Designing a minibinder against 3-hydroxylacyl-ACP dehydratase

The chemical problem at this site was to cover a mixed surface. On the target, 3-hydroxylacyl-ACP dehydratase from Gammaproteobacteria, nonpolar side chains lay beside a glycine-containing strand, with charged groups nearby. Burying nonpolar surface is generally favorable, but polar groups that lose their water need new partners.

The target sequence: MPALSQAELRSLLPHAGNMCLLHAIEAWDAQGMSCSAISHHDPSNPLRQAQQLPAICGLEYAAQAMALHCALTSGKTKPAAGYLGGVRDLRLLVRRLDAVRNPLRIEVFQIIGDTSAYSYRFQITAGGKILLDGRASVFLKWEGS

The starting minibinder, 68 residues long: MKFKVKFKDSVSEELIKKIKEAIEKVEKKFATNNDKHQFALQAYLELDKFLEENGEPFSFEDVEIEPE

All structures, and whether each change helped or hurt binding, came from computation and were never checked by experiment.

In the starting model, the binder's second helix lay across the site. Its H37 hydrogen-bonded to target E60, and its Y44 rested against target I56, L59, V87 and L90. From a binder loop, F60 reached target I56, L90 and L92, while E56 formed a salt bridge with target R95. Each variant was built on the best design so far, the incumbent, and compared with it.

The first variant combined K36T in the helix, F60L in the loop and E66L in the second strand, and it ranked lower. Originally K36 had leaned on target Y83, F60 had covered its nonpolar patch, and E66 had grazed target G85 and G86. The variant could not be placed reliably, so the cause remained open.

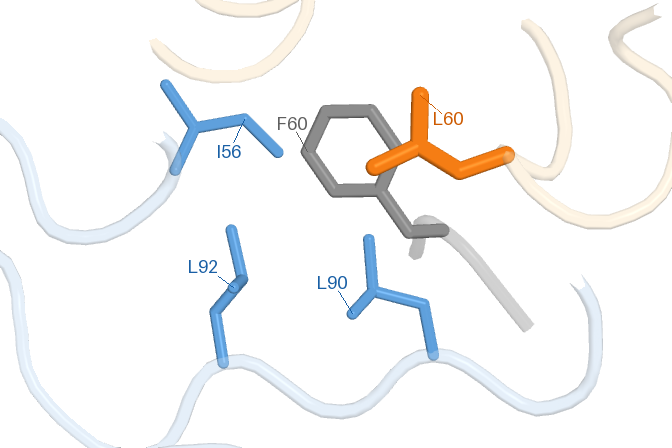
F60L near target I56, L90 and L92, with the old side chain gray, the new one orange and target residues blue. In every panel, a dashed line is a polar contact in that particular model; a bond that most other predictions lack is treated as absent in the text.

With Y44V, computed binding went down sharply. No dependable pose emerged, but a short, branched valine probably could not span the hydrophobic surface that tyrosine had covered, and valine also suits helices poorly.

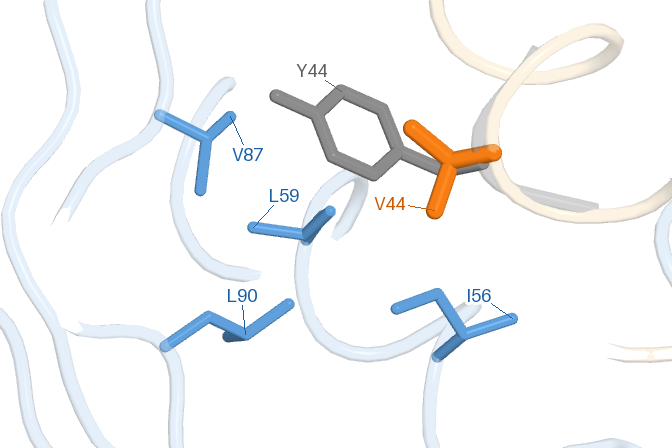
Y44V beside target I56, L59, V87 and L90.

K36Q with P67I scored far above the start and became the incumbent. Glutamine gave up lysine's steady contact with target Y83, and isoleucine, in the strand, only brushed target G85, where proline had packed. Binder H37 lost its hydrogen bonds to target E60 and L84 but met target F139, while binder Q38 and L41 reached target Y83 and L47, respectively. Removing proline may have favored strand pairing, but neither substitution was tested alone.

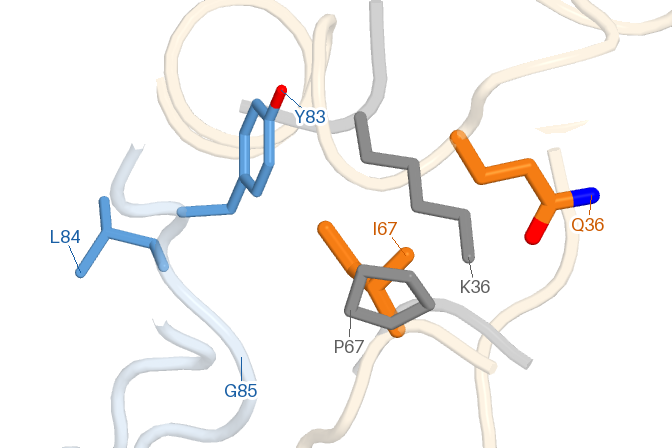
P67I and K36Q with target Y83, L84 and G85.

F60L on its own ranked far lower. Both residues made the same backbone hydrogen bond with target L90. Elsewhere, binder E61 gained a salt bridge to target R91, and binder Q38 left target Y83. These changes did not explain so large a drop.

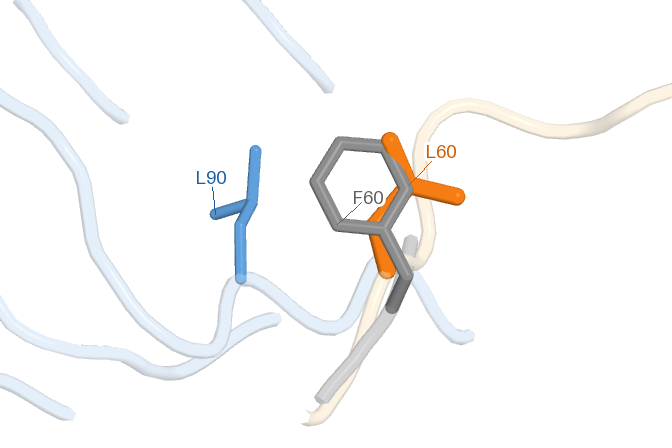
F60L next to target L90.

L45H, in the helix, underperformed heavily in silico. Histidine kept leucine's contacts with target Q49 and I56, added target P54, and hydrogen-bonded to that glutamine. Perhaps the bond could not repay the cost of partly burying a polar ring.

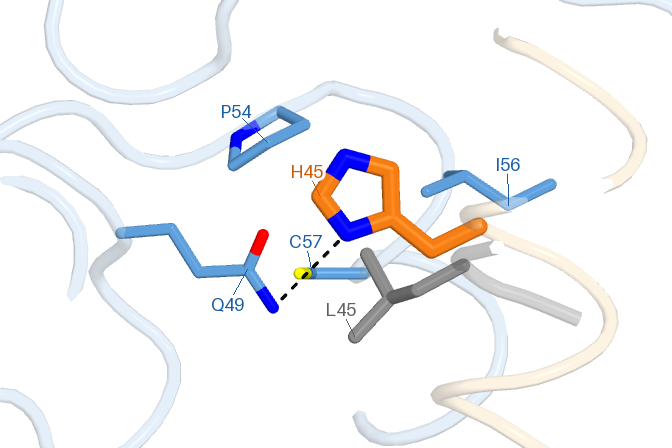
L45H among target Q49, P54, I56 and C57.

Pairing L45F with F60Y sent computed binding far down. The pose shifted, position 45 traded target Q49 for C57, and the new tyrosine lay against target I56, L90 and L92. The larger side chains may have forced a poorer overall fit, although their effects could not be separated.

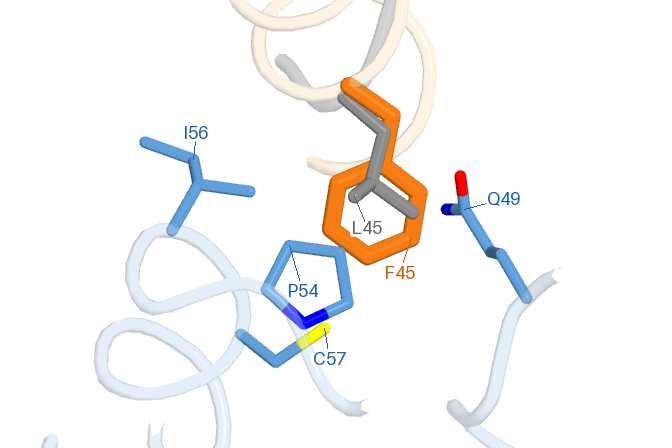
L45F with target Q49, P54, I56 and C57.

The helix substitutions Q38M, A40W and D48V together scored far below the incumbent. Position 38 lost target Y83, tryptophan reached target L59 as well as alanine's partner L84, and position 48 stayed on target I56. The binder moved, and its Y44 lost a hydrogen bond to the backbone of target G85. Tryptophan's bulk was one plausible cause.

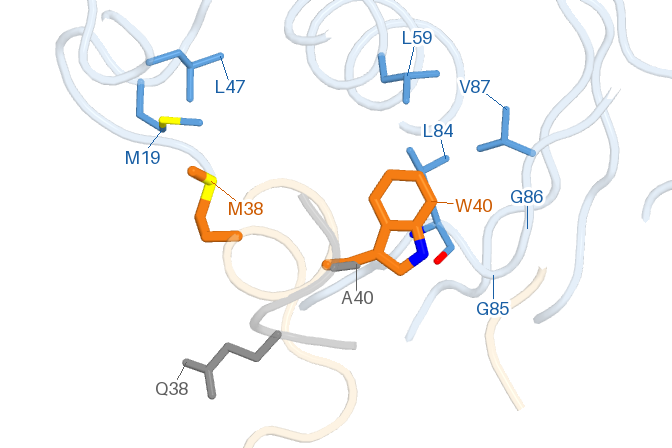
A40W and Q38M near target M19, L47, L59 and L84 through V87.

A40M alone ranked higher and was carried forward. Where alanine had touched only target L84, methionine extended to G86 and V87. The pose adjusted, bringing binder Y44 onto target I56 and L90 and binder F60 onto target I56, at the expense of contacts with target Y83 and F139. Glycine leaves a strand's surface open, and a flexible nonpolar chain probably filled that space well.

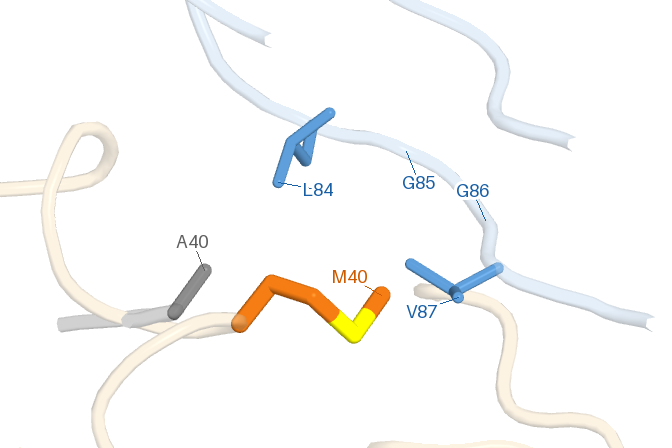
A40M along target L84, G85, G86 and V87.

Q38N left computed binding about the same and was not kept. Glutamine had only skimmed target M19 and E60, and the shorter asparagine found no lasting partner, suggesting that this position contributed little in that pose.

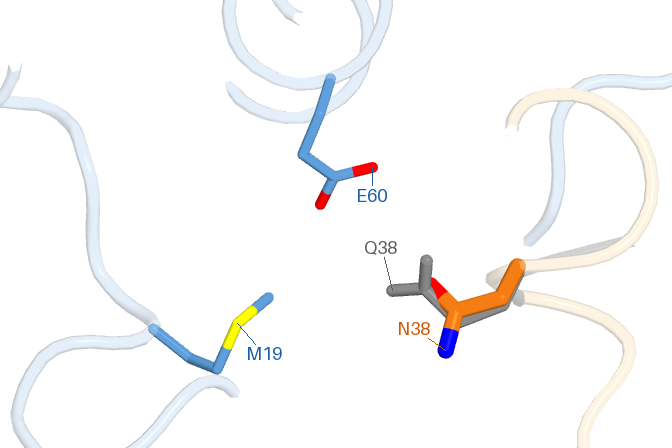
Q38N near target M19 and E60.

Y44M ranked roughly level with the incumbent, so tyrosine stayed. Methionine held target I56 and L59 but lost V87 and L90, while binder E64 gained a salt bridge to target R88. Set beside the valine result, from an earlier background, this suggested that nonpolar reach mattered more than an aromatic ring.

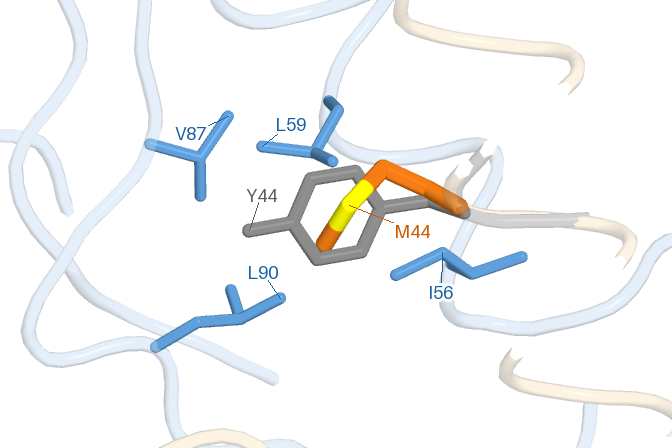
Y44M against target I56, L59, V87 and L90.

The next variant carried D48L, E61D and E64K, and it underperformed by a wide margin in silico. Position 48 still touched target I56. In the loop, position 61 lost its backbone hydrogen bond with target L90 and put its negative charge near target D89. In the strand, lysine lost glutamate's contact with target R88. Like-charge repulsion could have contributed at both places.

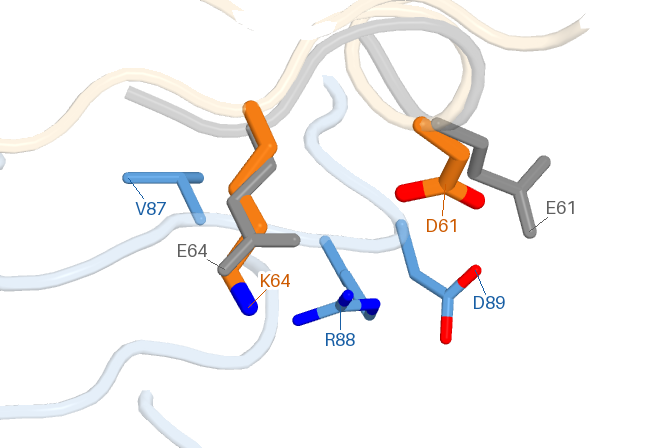
E61D and E64K by target V87, R88 and D89, with the old binder laid onto the new pose.

Computed binding went down with M40L and E61Q. Leucine retained target L84 and G86 but exchanged V87 for G85, while glutamine preserved glutamate's contacts with target L90 and R91. Binder E64 also came close to the like-charged target D89. Either that approach or leucine's shorter reach might have been responsible.

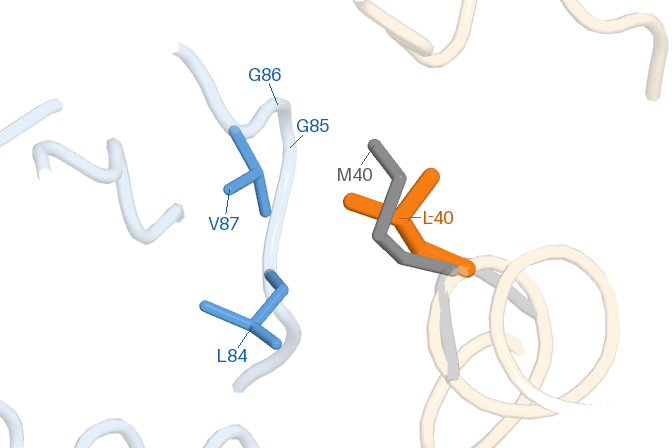
M40L over target L84, G85, G86 and V87.

L41M, I65L and E66Q together outperformed the incumbent in silico and replaced it. In the helix, leucine's glancing contacts gave way to methionine packing against target L59 and E60. In the strand, position 65 kept its backbone hydrogen bond with target V87, and position 66 still grazed target G85 and G86. Binder H37 also settled onto target Y83 and L84. Closer helix packing was a reasonable explanation, though the credit belonged to the set.

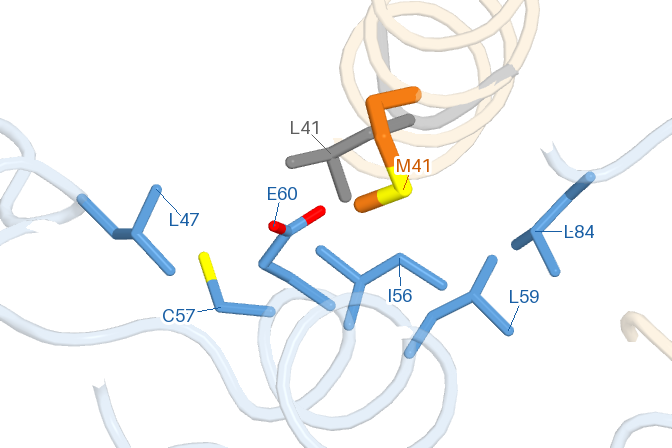
L41M amid target L47, I56, C57, L59, E60 and L84.

A variant with M40Y, D48Y and E61D ranked far lower. Y40 hydrogen-bonded to the backbone of target G85 but lost V87, and Y48 spread from target I56 to P54, L92 and R95. Aspartate again sat near target D89, and binder L65 lost its backbone bond with target V87. Repulsion and disrupted strand pairing may have outweighed the added contacts.

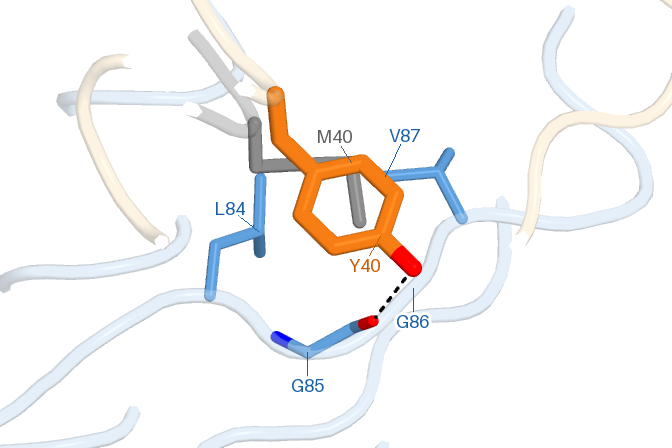
M40Y beside target L84, G85, G86 and V87.

With H37F, L45W and F60Y, computed binding went down steeply. Phenylalanine could not make histidine's hydrogen bond to target E60 and also left target Y83 and L84. Tryptophan pressed on target Q49, P54 and I56, where leucine had sat loosely, and tyrosine lost F60's contact with target I56. The missing bond was unlikely to be the whole story, since an earlier incumbent had done without it.

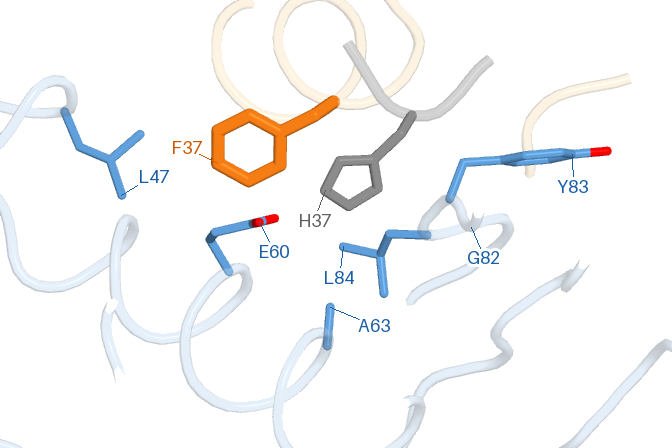
H37F near target L47, E60, Y83 and L84.

M41F, F60W and E61K scored far below the incumbent. Position 41 exchanged target L59 for L47 and C57, and tryptophan kept F60's partners. Lysine lost glutamate's contact with target D89 and its backbone bond with target L90, while binder M40 slipped off target G86 and V87. The larger rings may have displaced their neighbors, but the charge reversal was not tested separately.

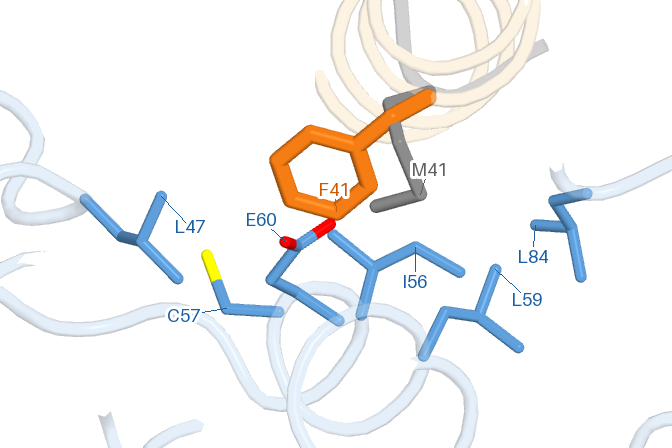
M41F among target L47, I56, C57, L59, E60 and L84.

The best design overall thus carried K36Q, A40M, L41M, I65L, E66Q and P67I. It ranked far higher than the start, and its interface was predicted with confidence.

Its sequence: MKFKVKFKDSVSEELIKKIKEAIEKVEKKFATNNDQHQFMMQAYLELDKFLEENGEPFSFEDVELQIE

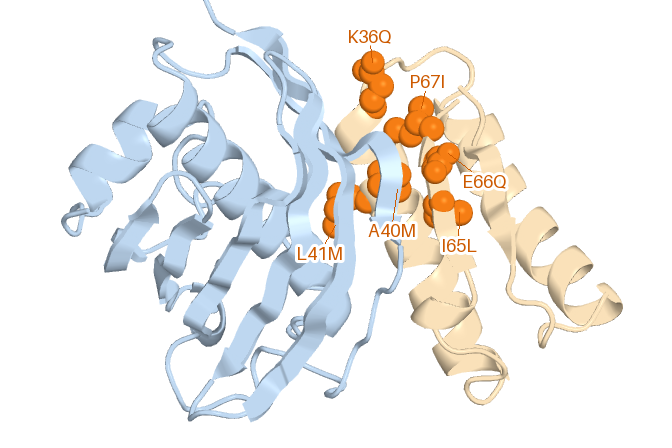
The final complex, with the target pale blue, the binder pale orange and side chains that differ from the start as orange spheres.

The predictions favored a helix presenting long nonpolar side chains: methionine at binder position 40 over target L84 through V87, tyrosine or methionine at 44 against target I56 and L59, and, on evidence from a combined change, methionine at 41. Binder H37 supplied a polar partner for target E60, binder F60 covered target I56, L90 and L92, and binder E56 paired with target R95. Alongside them, binder E61, L65 and I67 made backbone hydrogen bonds with target L90, V87 and G85, respectively.

On the binder, the predictions disfavored valine at 44, histidine at 45 and leucine at 60. Less certainly, because the substitutions came in groups, they argued against bulky rings at 40, 41 and 45, anything larger than phenylalanine at 60, and replacing the glutamates at 61 and 64.